# Editing a nanobody against an EthD family reductase

The nanobody covers a helix on its target, an EthD family reductase, along with a neighbouring strand and the loop that follows it. All structures and outcomes here are computed predictions, not laboratory measurements.

Target sequence: MAKLLVVYDQPTNKEGFDAHYFGTHIPLAEKLPNVKSVQANRVLGVQNSDLNPYLVVQIEFDNMEELNQNMGSPQGKELTADGKNLMEFISKPPTIMIVD

Starting nanobody: QVQLVESGGGLVQAGGSLRLSCAVSGRTSGTIVAGWFRQAPGKEREFVATIVGGSGSTLYADSVKGRFTISRDTAKNMVFLQMNSLKIEDTALYYCAVLGEGSGGNPFVVEIRRYWGQGTQVTVSS

Co-folded model of the target and the binder:
Amino acid sequence: MAKLLVVYDQPTNKEGFDAHYFGTHIPLAEKLPNVKSVQANRVLGVQNSDLNPYLVVQIEFDNMEELNQNMGSPQGKELTADGKNLMEFISKPPTIMIVD
Amino acid sequence: QVQLVESGGGLVQAGGSLRLSCAVSGRTSGTIVAGWFRQAPGKEREFVATIVGGSGSTLYADSVKGRFTISRDTAKNMVFLQMNSLKIEDTALYYCAVLGEGSGGNPFVVEIRRYWGQGTQVTVSS
């Protein structure tokens, strides 16, 4: 099992972020082949940290090999490239972690 | 459980108009974004329009700009798509979708889920 954990900080333009994420980014993510699951969570509170996260997304793959193939695929590259469009609504790129 | 029910589809002549409605029911703490998607036979589902819950800001696919208008009635938990100047290529199964917050007991996070309706058919004839 392998997961991408994507953390978006509070957007500078929340409404623009939500609209673009829903209308463009999510549809691109749905083109990813062989994804086991996707879960998105809005952050309500943080303890023991100054971090100010807004949205946490987990993308689960069967294993690391599937994760790497997906990220290198045309669909994975198209999704990553849409990150530039999201930058209009956020002050920095999302934090991306690979977890087990 | 959240359910979305579309209505208002049908057969319409090119150049005509239709208004689609989407009723949102069930347990959700709120609708963040609502939208419409469509799928023509043999094609992938494509984005049509979105509306943001708070501000009412909208986004449209280029193919429908100036012809379609998305709106919502938050008191009735309804989403609408006014379709004007319909073309034969607008023929598709139209889906309502919402991005909403689930009803969890976790004080630190709430799940964001996308919910789909079953679709309503729009057929545009010459």
């Amino acid at each position: 099992m392998a997961k991408l954990l994507v953390v978006y900080d509070q957007p500078t333009n929340k409404e623009g972020f939500d609209a673009h994420y829903f209308g463009t980014h999510i549809p691109l993510a749905e083109k990813l082949p062989n994804v086991k699951s996707v879960q998105a969570n809005r952050v309500l509170g943080v303890q023991n940290s100054d971090l100010n996260p807004y949205l946490v997304v987990q993308i689960e793959f069967d294993n690391m090999e599937e994760l790497n193939q997906n990220m290198g695929s045309p669909q994975g590259k198209e999704l990553t490239a849409d990150g530039k469009n999201l930058m209009e609504f956020i002050s920095k790129p999302p934090t991306i972690m690979i977890v087990d | 459980q959240v359910q979305l029910v579309e209505s208002g589809g049908g057969l319409v002549q090119a150049g005509g108009s239709l208004r689609l409605s989407c009723a949102v029911s069930g347990r959700t703490s709120g609708t963040i974004v609502a939208g419409w998607f469509r799928q023509a036979p043999g094609k992938e589902r494509e984005f049509v329009a979105t509306i943001v819950g708070g501000s009412g800001s909208t986004l449209y696919a280029d193919s429908v700009k100036g012809r379609f208008t998305i709106s919502r009635d938050t008191a009735k938990n309804m989403v609408f798509l006014q379709m004007n100047s319909l073309k034969i290529e607008d023929t598709a199964l139209y889906y309502c979708a919402v991005l909403g917050e689930g009803s969890g007991g976790n004080p630190f996070v709430v799940e964001i889920r996308r919910y789909w309706g079953q679709g309503t058919q729009v057929t545009v004839s010459s």

Numbering runs sequentially along each chain, without an antibody scheme. Edits are always to the binder, and each round starts from the best design so far, the parent.

## Round 1: Leu99Phe + Gly100Arg + Val110Ala

Q: In CDR3, Leu99 touches target Phe22, Gly100 has no lasting contact, and Val110 rests on target Arg42 and Leu44. How does this variant compare with the parent?

A: It probably outperforms the parent and replaces it. Phe99 meets target Phe22, perhaps gaining from aromatic pairing, while Arg100 finds no steady partner. Ala110 keeps the Leu44 contact and a backbone hydrogen bond to target Arg42. No single edit can be credited.

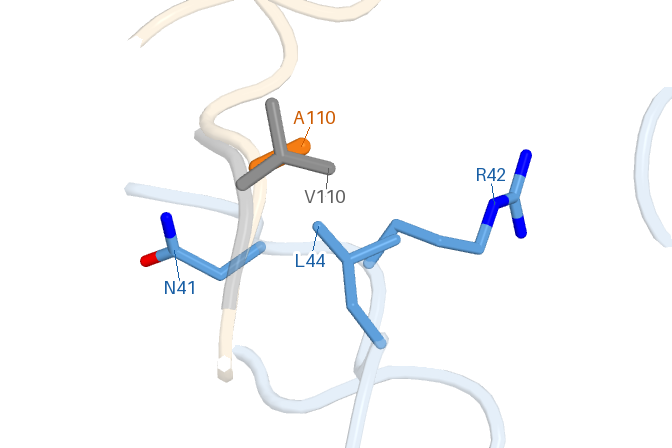
Val110Ala beside target Asn41, Arg42 and Leu44, with the old side chain gray, the new orange and the target blue. In every panel, a dashed line is a polar contact in that particular model; the discussion ignores those that don't recur across predictions.

## Round 2: Val33Thr + Val52Ile

Q: Val33 in CDR1 touches target Asp18, and Val52 in CDR2 touches target Glu15. Following these edits, how does binding compare?

A: Predicted binding is far worse, so the parent stays. The variant cannot be placed reliably. Added polarity at 33 or bulk at 52 may fit the helix poorly.

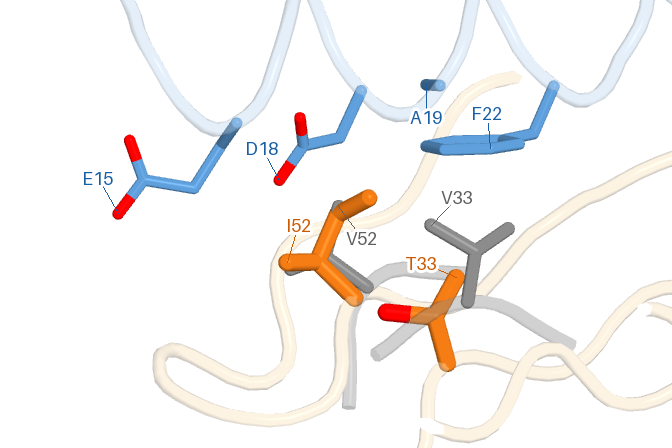
Val52Ile + Val33Thr near target Glu15, Asp18, Ala19 and Phe22.

## Round 3: Glu101Asp + Val109Gln

Q: Glu101 forms a salt bridge with target Arg42, and Val109 touches target Asn41. Is binding diminished in this variant?

A: Yes, greatly, by prediction, and the parent stays. The new contacts are uncertain. Aspartate may be too short for the bridge, or glutamine too polar to replace valine.

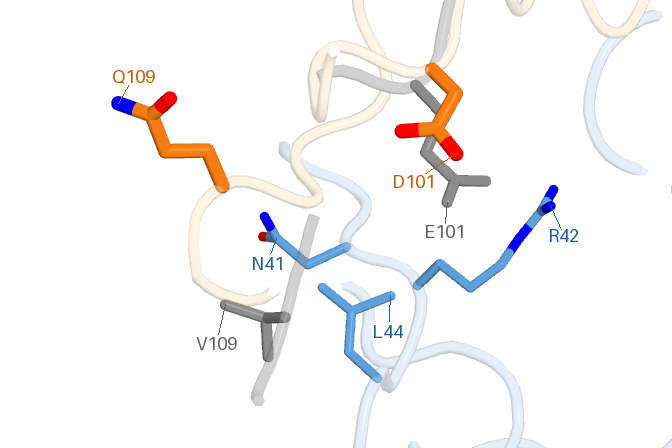
Glu101Asp + Val109Gln near target Asn41, Arg42 and Leu44.

## Round 4: Phe108Glu + Ile112Asp

Q: Phe108 lies against target Gly45 and Gln47, and Ile112 against target Phe22, Ala40 and Arg42. What happens to affinity when both become acidic?

A: Predicted affinity falls sharply, and the edits are dropped. No dependable complex emerges, plausibly because burying charges in place of hydrophobic groups is costly.

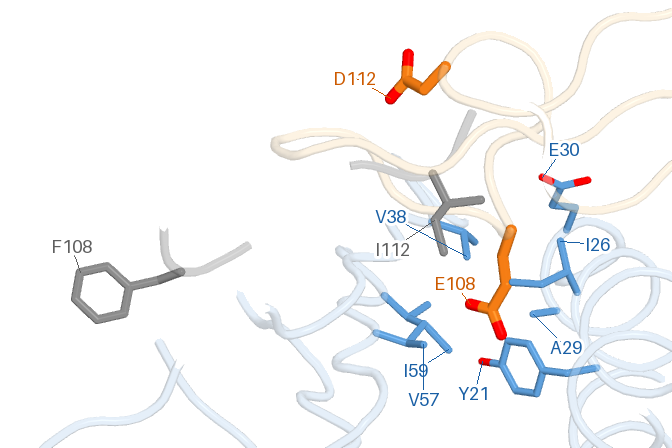
Phe108Glu + Ile112Asp overlaid on the parent's pose, with target Tyr21, Ile26 and Glu30.

## Round 5: Phe99Val + Gly104Ser + Ala110Val + Glu111Ser

Q: Phe99 touches target Phe22, and Ala110 target Leu44. Glu111 grazes the strand, and Gly104 has no steady partner. Do these edits favour binding?

A: They are predicted to disfavour it and are dropped. The variant's placement is unclear, though losing the ring at 99 may contribute.

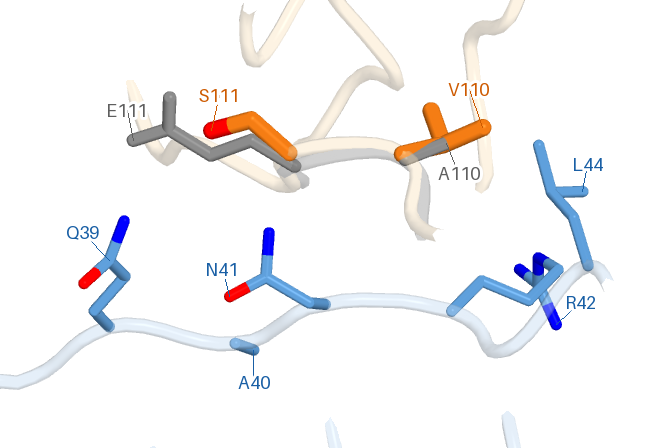
Ala110Val + Glu111Ser along target Gln39 to Arg42 and Leu44.

## Round 6: Phe108Asn + Ala110Asn + Glu111Ser

Q: Phe108 and Ala110 cover the target loop and make backbone hydrogen bonds, while Glu111 skims the strand. Were the binder to carry these edits, how would it fare?

A: Likely far worse than the parent, which stays. No trustworthy arrangement is found, and polar asparagines may be poor substitutes for nonpolar packing.

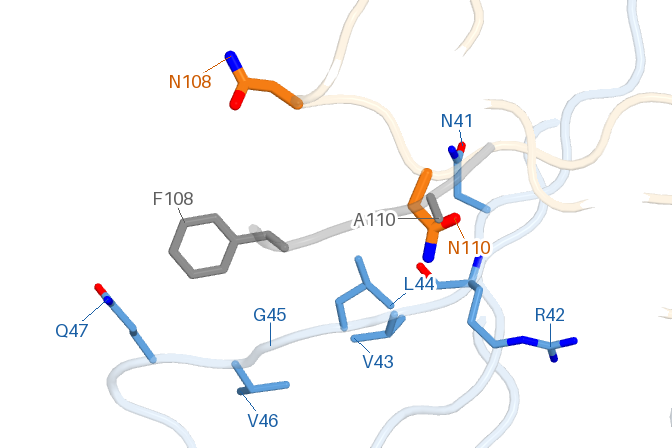
Ala110Asn + Phe108Asn overlaid on the parent's pose, beside target Asn41 to Gln47.

## Round 7: Phe99Leu + Phe108Leu + Val109Tyr + Ile112Val

Q: Phe99 and Ile112 touch target Phe22, Phe108 covers the loop, and Val109 meets target Asn41. How does this variant rate?

A: It probably underperforms the parent and is dropped. Its contacts are unresolved. Three side chains shrink and one grows, so shape may matter alongside hydrophobicity.

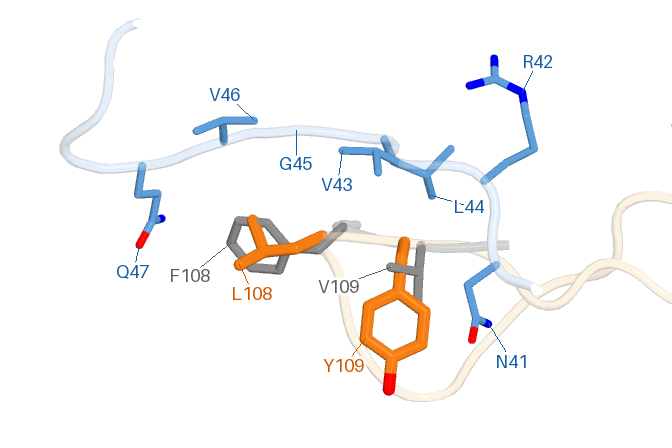
Phe108Leu + Val109Tyr beside target Asn41 to Gln47.

## Round 8: Val52Leu + Ser55Asp + Phe99Thr + Glu101Lys

Q: Val52 and Ser55 contact target Glu15, Phe99 meets target Phe22, and Glu101 pairs with target Arg42. How does binding compare after these edits?

A: Modelled binding is far worse, with no settled complex, and the parent stays. Charge repulsion could contribute, between Asp55 and target Glu15 or Lys101 and target Arg42.

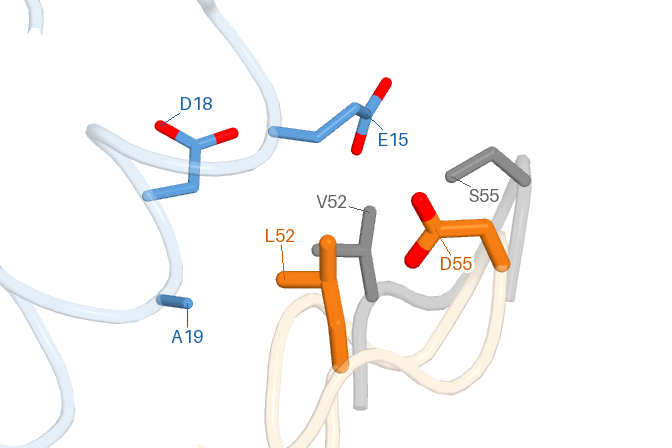
Val52Leu + Ser55Asp near target Glu15, Asp18 and Ala19.

## Round 9: Ser57Tyr

Q: Ser57 in CDR2 hydrogen bonds to target Glu15. Is binding diminished with tyrosine here?

A: No, predicted binding is enhanced, and the edit is kept. Tyr57 loses that bond but lies across target Glu15, Gly16 and Ala19, while binder Thr50 gains a hydrogen bond to the Ala19 backbone. Broader coverage of the helix probably helps.

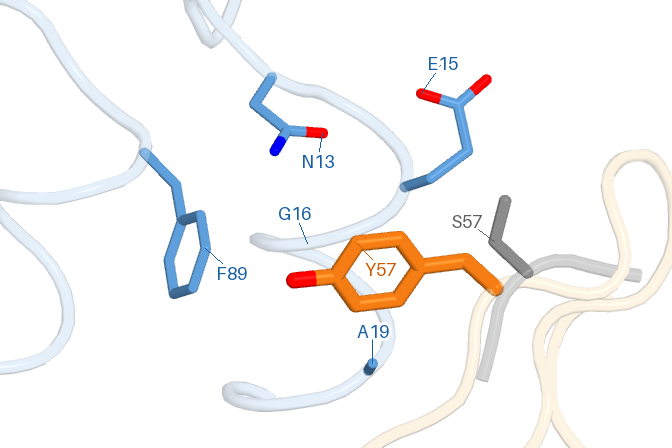
Ser57Tyr beside target Glu15, Gly16 and Ala19.

## Round 10: Leu59Ala + Val109Leu

Q: Leu59 in CDR2 rests on target Ala19 and His20, and Val109 on target Asn41. What happens to affinity with these edits?

A: Computed affinity rises, giving a new parent. Leu109 also reaches target Val43, and binder Phe108 gains target Val46. This hydrophobic packing may outweigh Ala59 only brushing the helix and binder Thr50 losing its hydrogen bond.

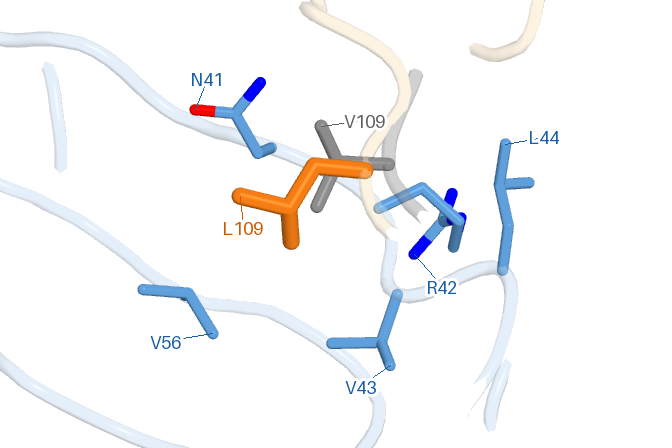
Val109Leu beside target Asn41 to Leu44.

## Round 11: Leu109Tyr

Q: Leu109 sits against target Asn41 and Val43. Does tyrosine favour or disfavour binding?

A: It disfavours predicted binding, so leucine stays. Tyr109 loses target Val43, and binder Phe108 loses target Val46. A branched aliphatic chain apparently fits here better than a long, flat ring.

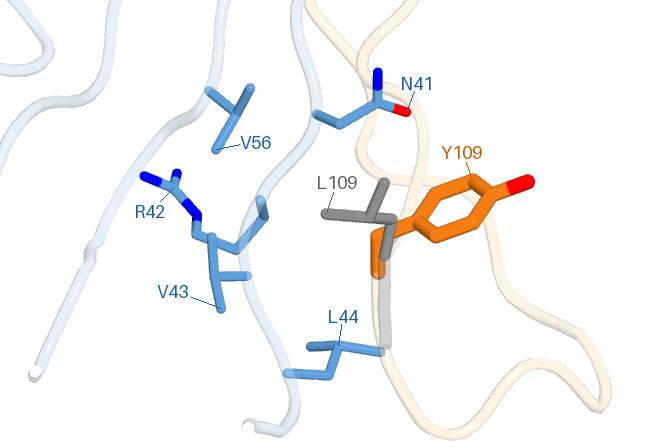
Leu109Tyr beside target Asn41 to Leu44.

## Round 12: Ser55Thr + Phe99Lys

Q: Ser55 touches target Glu15, and Phe99 target Phe22. How would a binder with these edits fare?

A: Likely far worse, and the parent stays. Its position is uncertain, but charged lysine seems an unsuitable replacement for a ring against target Phe22.

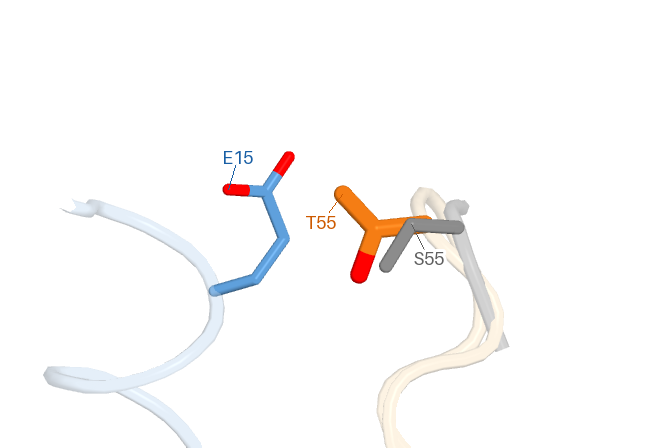
Ser55Thr overlaid on the parent's pose, beside target Glu15.

## Round 13: Tyr57Phe

Q: Tyr57 covers target Glu15, Gly16 and Ala19. How does the binder rate without this hydroxyl?

A: It probably underperforms the parent, so tyrosine stays. Phe57 touches the same residues, so contacts do not explain the loss. The hydroxyl may suit the polar surroundings.

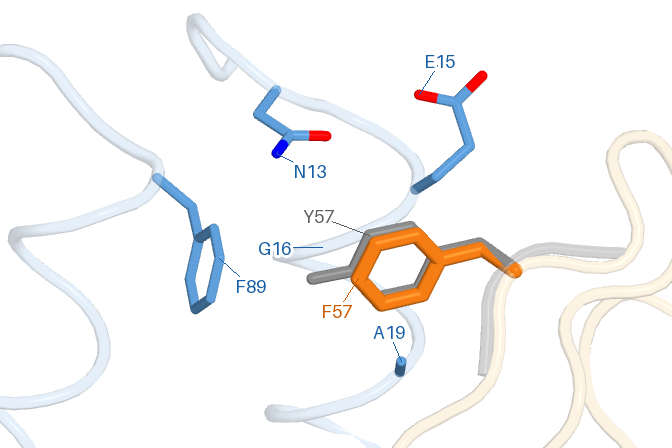
Tyr57Phe beside target Glu15, Gly16 and Ala19.

## Round 14: Gly53Trp + Arg113Lys

Q: Neither Gly53 in CDR2 nor Arg113 in CDR3 consistently touches the target. Following these edits, how does binding compare?

A: The variant is predicted to bind better and becomes the parent. Neither new residue makes lasting contact, though binder Thr50 regains its bond to target Ala19. The cause is unclear and may be indirect.

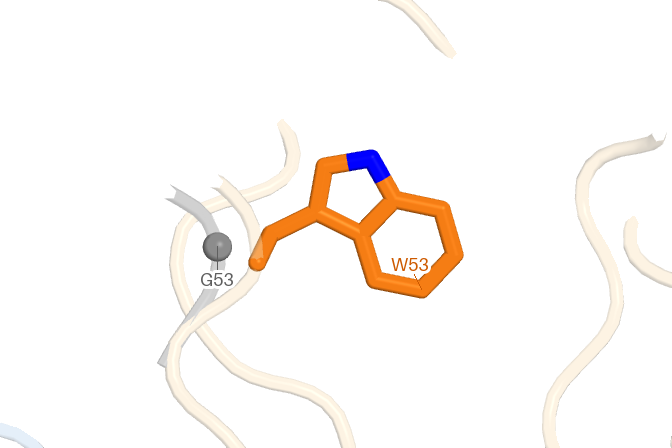
Gly53Trp, with no target residue near enough to draw.

## Round 15: Ser55Gly + Tyr57Thr + Gly102Glu + Gly104Ser

Q: Ser55 hydrogen bonds to target Glu15, Tyr57 covers the helix, and both glycines lack steady contacts. Is binding diminished in this variant?

A: No, it is enhanced in the prediction, and the edits are kept. The Gly55 backbone and Thr57 hydrogen bond to target Glu15, while Glu102 and Ser104 remain unengaged. Binder Ala110 gains a bond to target Asn41, and Phe108 loses one to target Gly45. The bonding around Glu15 may compensate for the lost ring.

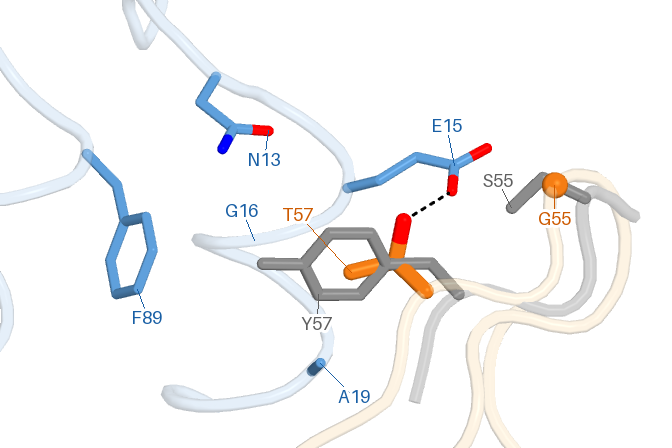
Tyr57Thr + Ser55Gly beside target Glu15, Gly16 and Ala19.

## Round 16: Gly54Pro + Phe99Gly + Glu101Gln + Phe108Tyr

Q: Gly54 grazes target Glu15, Phe99 meets target Phe22, Glu101 pairs with target Arg42, and Phe108 covers the loop. What do these edits do to affinity?

A: Expected affinity falls steeply, and the parent stays. Pro54 still only grazes, Gly99 nearly loses target Phe22, and Gln101 touches target Arg42 without a salt bridge. These losses probably outweigh Tyr108's new hydrogen bond to target Gln47.

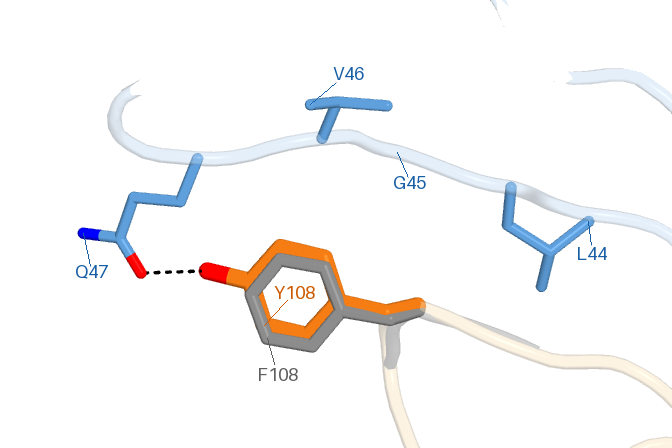
Phe108Tyr beside target Leu44 to Gln47.

## Round 17: Ile32Gln + Leu109Lys + Glu111Ile

Q: Ile32 in CDR1 touches target Phe22, Leu109 meets target Asn41 and Val43, and Glu111 skims the strand. Do these edits favour binding?

A: They disfavour modelled binding and are dropped. Gln32 loses target Phe22, Lys109 loses target Val43, and binder Phe108 loses target Val46, while Ile111 adds little contact. Reduced hydrophobic packing is a plausible cause.

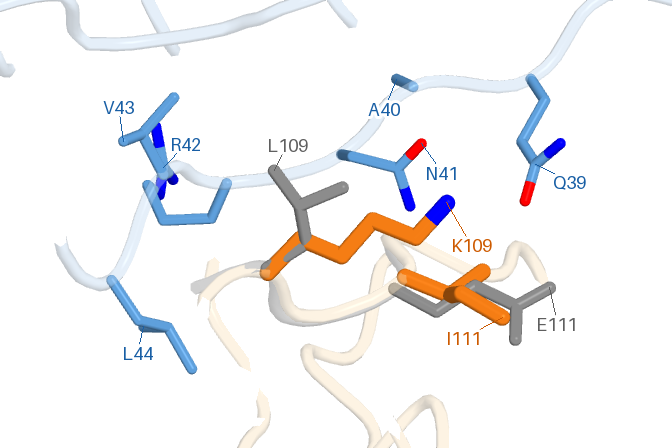
Leu109Lys + Glu111Ile along target Gln39 to Leu44.

## What this target wants

The best design comes from round 15 and is predicted to bind far better than the start, with a confidently modelled interface. It carries Gly53Trp + Ser55Gly + Ser57Thr + Leu59Ala + Leu99Phe + Gly100Arg + Gly102Glu + Gly104Ser + Val109Leu + Val110Ala + Arg113Lys.

Final nanobody: QVQLVESGGGLVQAGGSLRLSCAVSGRTSGTIVAGWFRQAPGKEREFVATIVWGGGTTAYADSVKGRFTISRDTAKNMVFLQMNSLKIEDTALYYCAVFREESSGNPFLAEIKRYWGQGTQVTVSS

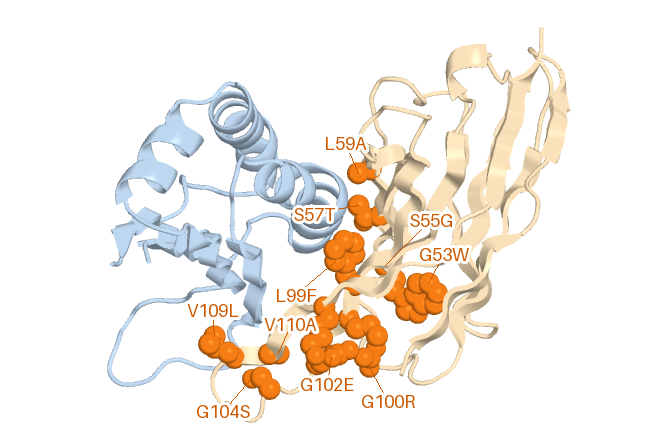
The final complex, with the target pale blue, the binder pale orange and side chains that differ from the start as orange spheres.

The predictions favour a CDR3 whose backbone at 108, 110 and 112 pairs with target Leu44, Arg42 and Ala40. They favour nonpolar side chains around it: binder Phe108 on the loop, Leu109 on target Val43, a small Ala110, and Ile32, Phe99 and Ile112 around target Phe22. Charged target residues suit complementary partners, with binder Glu101 facing Arg42, binder Arg114 facing Glu30, and hydrogen bond donors at binder 55 and 57 facing Glu15.

The predictions argue against charged or polar replacements at those nonpolar sites, tyrosine at 109, removing the hydroxyl at 57, altering Glu101, and replacing the binder's valines at 33 and 52. Only positions 57 and 109 are tested alone, so the remaining advice is inferred from contacts and combined edits.